Researcher: The target is a DNA-binding cold-shock protein: MANQNIGTVKWFNSEKGFGFIQLENEDQEFFVHHSEINSSNYGRATLNDGQKVSFEIGKNDKGPQAKNVRAI

The starting minibinder is: MSREEVLEKIREIIYEVFPGKSEEEKEQIYNIAASQVEKGVEIDLEEFRRFVERTKGLSLNVIKNVIGEGLEMSPKEREDMLDEVLRRLLQQ

Modeller: All structures and binding effects here come from computation, not measurement.

Researcher: The first mutant has Glu38Arg and Gln91Gly, at binder positions without steady target contacts. How does it fare?

Modeller: Predicted affinity increases, making it the incumbent. Neither new residue holds a contact. The binder's Leu89 now packs against target Phe20, but the cause of the gain is unclear.

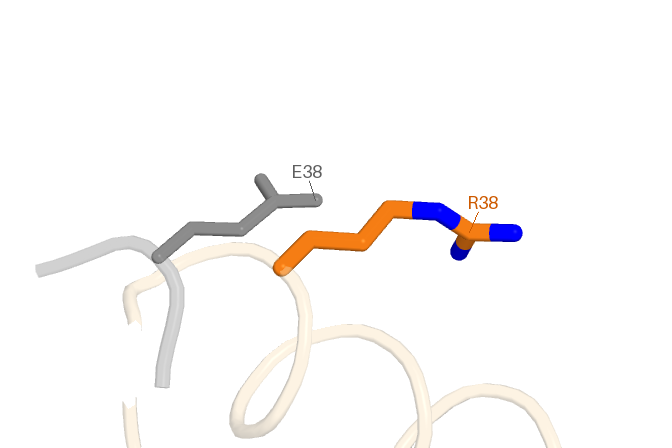
Glu38Arg has no target residue near enough to draw; close-ups show old side chains gray, new ones orange and target residues blue. Here and below, any dashes link polar atoms that lie close in one sampled model; some don't hold up in repeat predictions, and the text doesn't count them.

Researcher: What about Lys64Met with Met81Phe? Lys64 grazes target Lys62, Gly63 and Pro64, while Met81 rests on target Phe18.

Modeller: A predicted gain, so both are kept. Met64 remains marginal, but Phe81 reaches both Phe18 and Phe31, plausibly covering the target's exposed rings better.

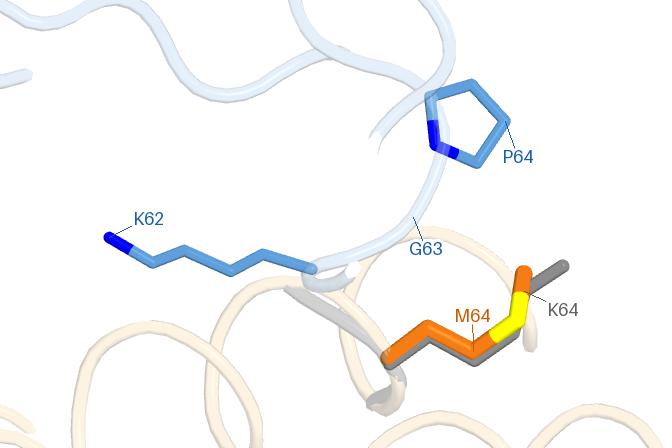
Lys64Met beside target Lys62, Gly63 and Pro64.

Researcher: Next come Ile32Val and Glu69Leu. Both original residues lie against target Lys62; Glu69 also salt-bridges it, packs on Phe31 and hydrogen-bonds Gln65.

Modeller: Predicted affinity is essentially unchanged, and the incumbent stays. Both positions keep their packing, though Leu69 loses the polar bonds. New contacts, including binder Ser59's hydrogen bond to target Glu29, may compensate.

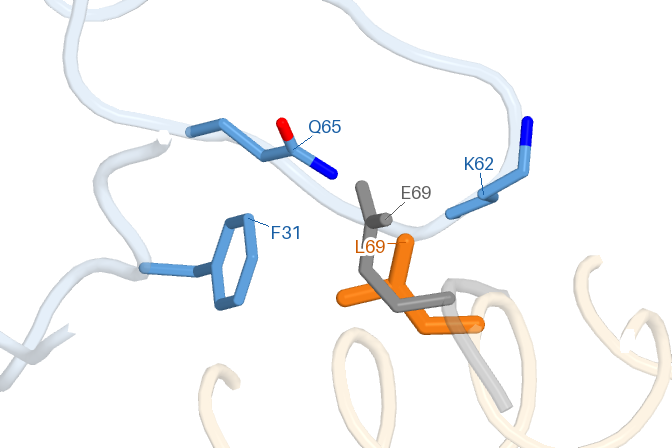
Glu69Leu with target Phe31, Lys62 and Gln65.

Researcher: And Asn65Pro, Glu72Asp, Asp80Gly and Arg88Ile? On the target, Asn65 touches Phe20 and Phe31 and hydrogen-bonds the backbone, Glu72 pairs with Lys62, Asp80 brushes Lys16, and Arg88 lies on Trp11.

Modeller: The calculation disfavors this mutant. Asp72 keeps the salt bridge and Ile88 the packing, but Pro65 loses the hydrogen bonds. Proline and glycine may also unsettle their helices.

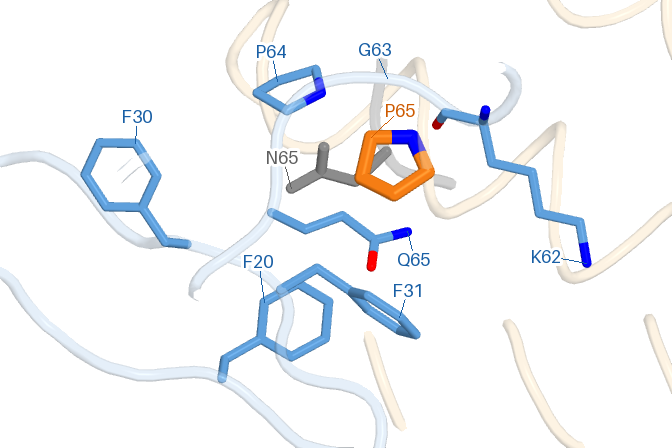
Asn65Pro with nearby target residues, including Phe20, Phe31 and Pro64.

Researcher: Suppose we take Ala33Val, which has no steady contact to lose, and Arg88His, at target Trp11?

Modeller: It scores level with the incumbent, which stays. Val33 makes no steady contact either, and His88 still meets Trp11, perhaps because its flat ring can substitute for arginine's flat tip.

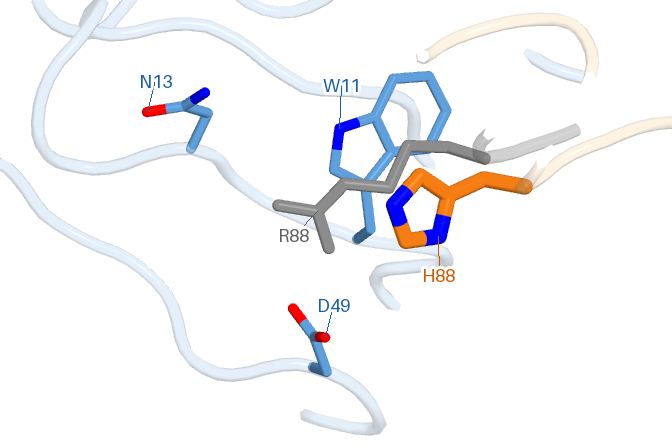
Arg88His with target Trp11, Asn13 and Asp49.

Researcher: What of Asn61Trp and Glu84Pro? Asn61 hydrogen-bonds the target backbone at Glu29 and Pro64; Glu84 packs on target Trp11 and hydrogen-bonds Asn13.

Modeller: Predicted affinity decreases sharply. Trp61 leans on target Gln28, Phe30 and Pro64 without those bonds, and Pro84, within a helix, hardly reaches the target. Either change could be responsible.

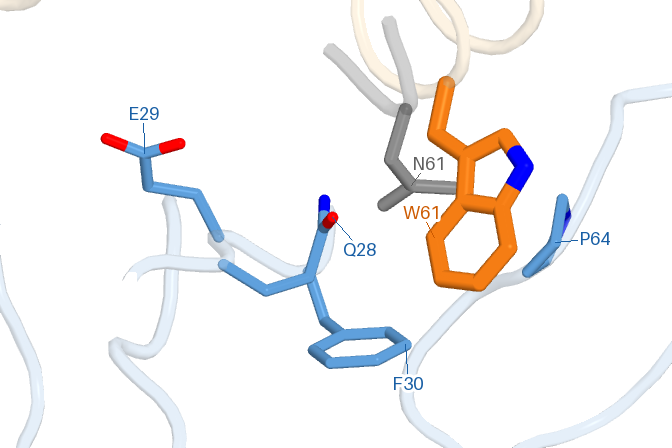
Asn61Trp with target Gln28, Glu29, Phe30 and Pro64.

Researcher: Then Glu69Phe with Leu89Ile? Glu69 holds target Lys62, Phe31 and Gln65, and Leu89 now touches target Lys10.

Modeller: A large predicted loss. Phe69 keeps those neighbors without the polar bonds, and Ile89 shifts to target Phe20. Leucine lacked those bonds too, so the ring's bulk or the second replacement may matter.

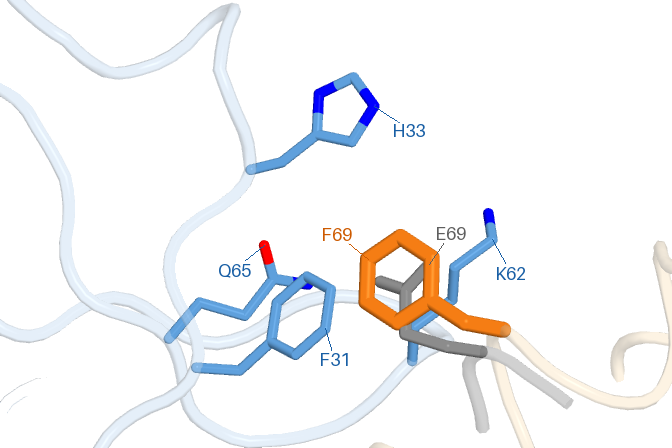
Glu69Phe with target Phe31, His33, Lys62 and Gln65.

Researcher: How about Ser35Val and Arg88Leu? Ser35 hydrogen-bonds target Asp61, and Arg88 covers target Trp11.

Modeller: This scores below the incumbent. Both new residues touch the same partners, but valine has no hydroxyl for the aspartate, and leucine may suit the indole ring less well.

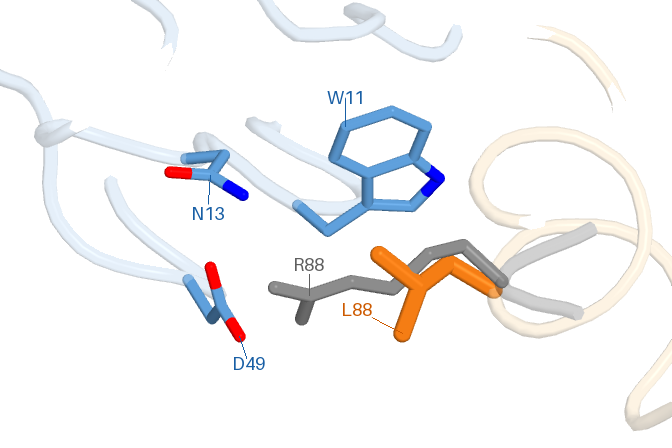
Arg88Leu with target Trp11, Asn13 and Asp49.

Researcher: Consider Asn61Asp, Glu69Gln, Arg88Thr and Leu89Ile. The originals meet the target's Glu29 backbone, Lys62, Trp11 and Lys10, respectively.

Modeller: The calculation strongly disfavors it. No reliable bound arrangement emerges, so the contacts cannot explain why. Chemically, Asp61 would put negative charge near target Glu29, and Gln69 cannot form a salt bridge.

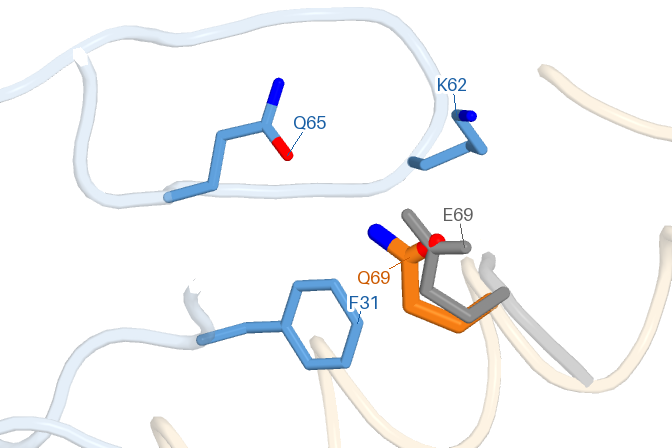
Glu69Gln with target Phe31, Lys62 and Gln65.

Researcher: What happens with Glu69Arg and Glu84Asp, where the glutamates engage target Lys62 and Gln65, and Trp11 and Asn13, respectively?

Modeller: Predicted affinity decreases greatly. Arg69 still bonds to Gln65 but places positive charge beside Lys62, probably unfavorably. The shorter Asp84 keeps its Asn13 bond and loses Trp11.

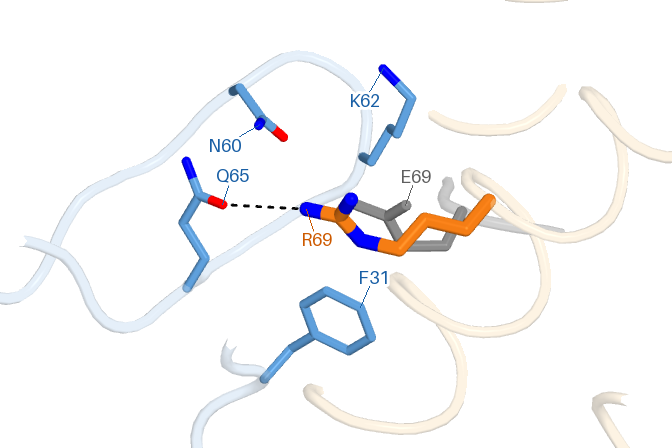
Glu69Arg with target Phe31, Asn60, Lys62 and Gln65.

Researcher: And Asn65Thr with Gly68Arg? Asn65 has its backbone bonds and ring contacts, while Gly68 only skims target Lys62.

Modeller: It scores far below the incumbent. Thr65 retains only target Phe31. Arg68 bonds to the target backbone at Lys62 and Gly63, but binder Lys39 loses its salt bridge to target Asp61, and binder Asn61 its bond to Glu29. Crowding may shift the helix.

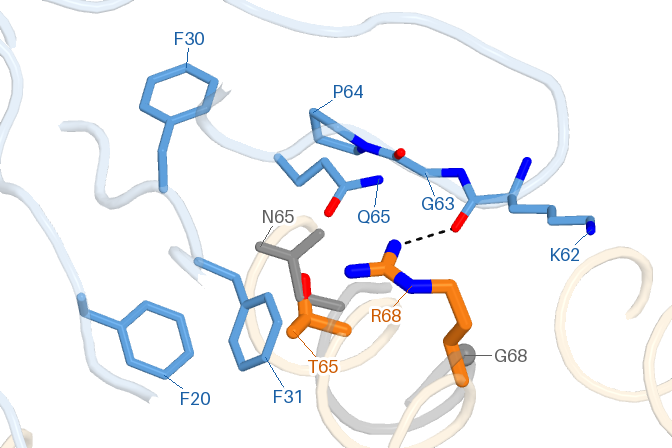
Asn65Thr and Gly68Arg with target residues including Phe31, Lys62 and Gly63.

Researcher: Now Glu69Pro and Arg88Lys, at the contacts with target Lys62, Phe31 and Gln65, and with Trp11?

Modeller: The predicted loss is large. Lys88 stays on Trp11, but Pro69 keeps only Phe31. Binder Asn61 and Asn65 also lose contacts, suggesting that proline distorts their shared helix.

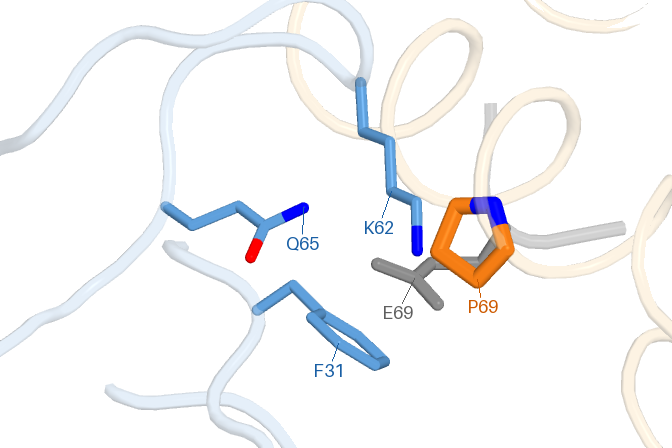
Glu69Pro with target Phe31, Lys62 and Gln65.

Researcher: What about Phe81Met and Arg88Ser? Phe81 spans target Phe18 and Phe31, and Arg88 sits on Trp11.

Modeller: Predicted affinity decreases. Met81 reaches only Phe18, and Ser88 still touches Trp11 with much less surface. Both probably reduce coverage of the target's rings.

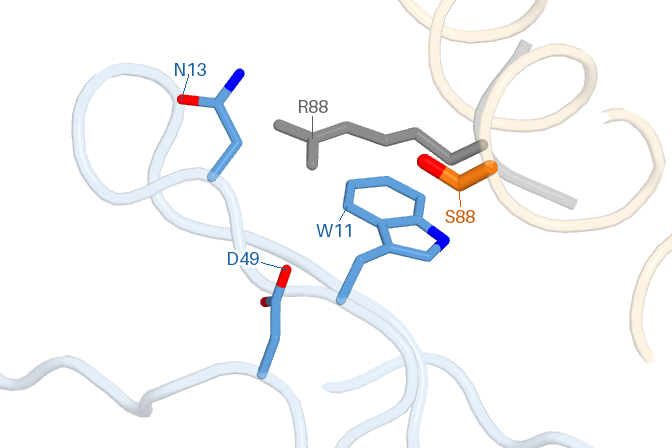
Arg88Ser with target Trp11, Asn13 and Asp49.

Researcher: And Ser59Asp with Glu84Asp? Ser59, in a loop, grazes target Glu29; Glu84 contacts target Trp11 and Asn13.

Modeller: The pair is disfavored by the calculation. Asp59 approaches target Asp27 and Glu29, which likely repel it. Asp84 gains a salt bridge to target Lys16 but again loses Trp11.

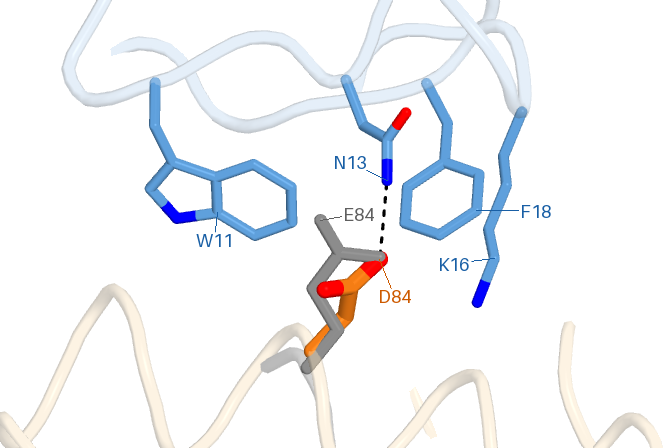
Glu84Asp with target Trp11, Asn13, Lys16 and Phe18.

Researcher: How do Ile32Val, Asn65Ala, Asp83Asn and Leu89Ser fare? Ile32 touches target Lys62, Asn65 has its backbone bonds and ring contacts, Asp83 has no steady partner, and Leu89 meets target Lys10.

Modeller: The calculation favors this mutant, and it becomes the incumbent. Val32 stays on Lys62, and Asn83 remains unengaged. Ser89 hydrogen-bonds target Trp11 and, through its backbone, Lys10. Ala65 keeps only target Phe31, so asparagine's bonds appear dispensable here; alanine may suit the helix better than proline or threonine. No single replacement can be credited.

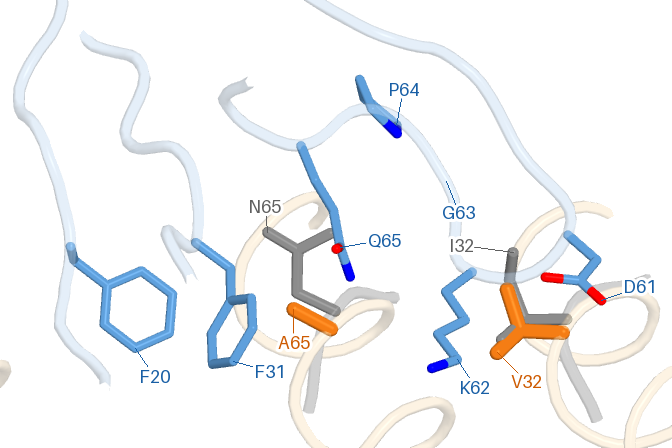
Asn65Ala and Ile32Val with target residues including Phe20, Phe31 and Lys62.

Researcher: What of Gln36Asp, Met64Tyr, Phe81Val and Arg88Phe? Gln36 and Met64 graze target Lys62, Phe81 spans Phe18 and Phe31, and Arg88 covers Trp11 while now pairing with Asp49.

Modeller: Predicted affinity decreases steeply. Asp36 stays marginal and Tyr64 packs against target Pro64, but Val81 gives up Phe31, Phe88 lacks the salt bridge, and binder Ser89 loses its Trp11 bond. These losses probably add up.

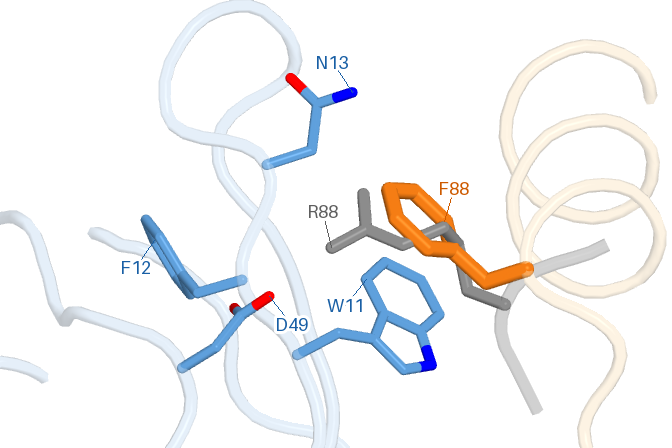
Arg88Phe with target Trp11, Phe12, Asn13 and Asp49.

Researcher: Which design is best overall?

Modeller: The one carrying Ile32Val, Glu38Arg, Lys64Met, Asn65Ala, Met81Phe, Asp83Asn, Leu89Ser and Gln91Gly. It scores far above the start, with a confidently predicted interface.

Its sequence is: MSREEVLEKIREIIYEVFPGKSEEEKEQIYNVAASQVRKGVEIDLEEFRRFVERTKGLSLNVIMAVIGEGLEMSPKEREDFLNEVLRRSLGQ

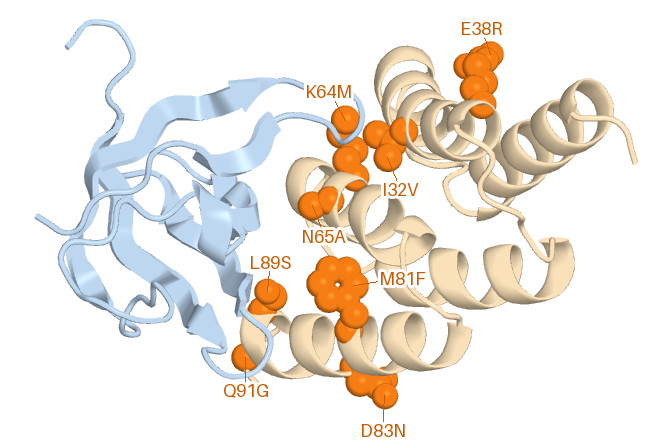
The final complex, with the target pale blue, the binder pale orange and side chains differing from the start as orange spheres.

Researcher: What does this target want from a binder?

Modeller: The predictions favor covering its aromatic strands, though every mutant combines replacements, so individual preferences are inferred. Binder Phe81 spans target Phe18 and Phe31, a small Ala65 meets Phe31, and Val62 and Val85 cover Phe20. Target Trp11 suits a long glutamate at binder position 84, arginine or perhaps histidine at 88, and a hydrogen-bonding serine at 89.

Around that patch, they favor complementary polar groups: binder Glu69 and Glu72 for target Lys62, Ser35 and Lys39 for target Asp61, and Asn61 for the target's Glu29 backbone. Leucine at 69 appears tolerable. They disfavor prolines in the contacting helices, arginine at 68, phenylalanine or arginine at 69, acids near target Glu29, and smaller side chains at 81 and 84.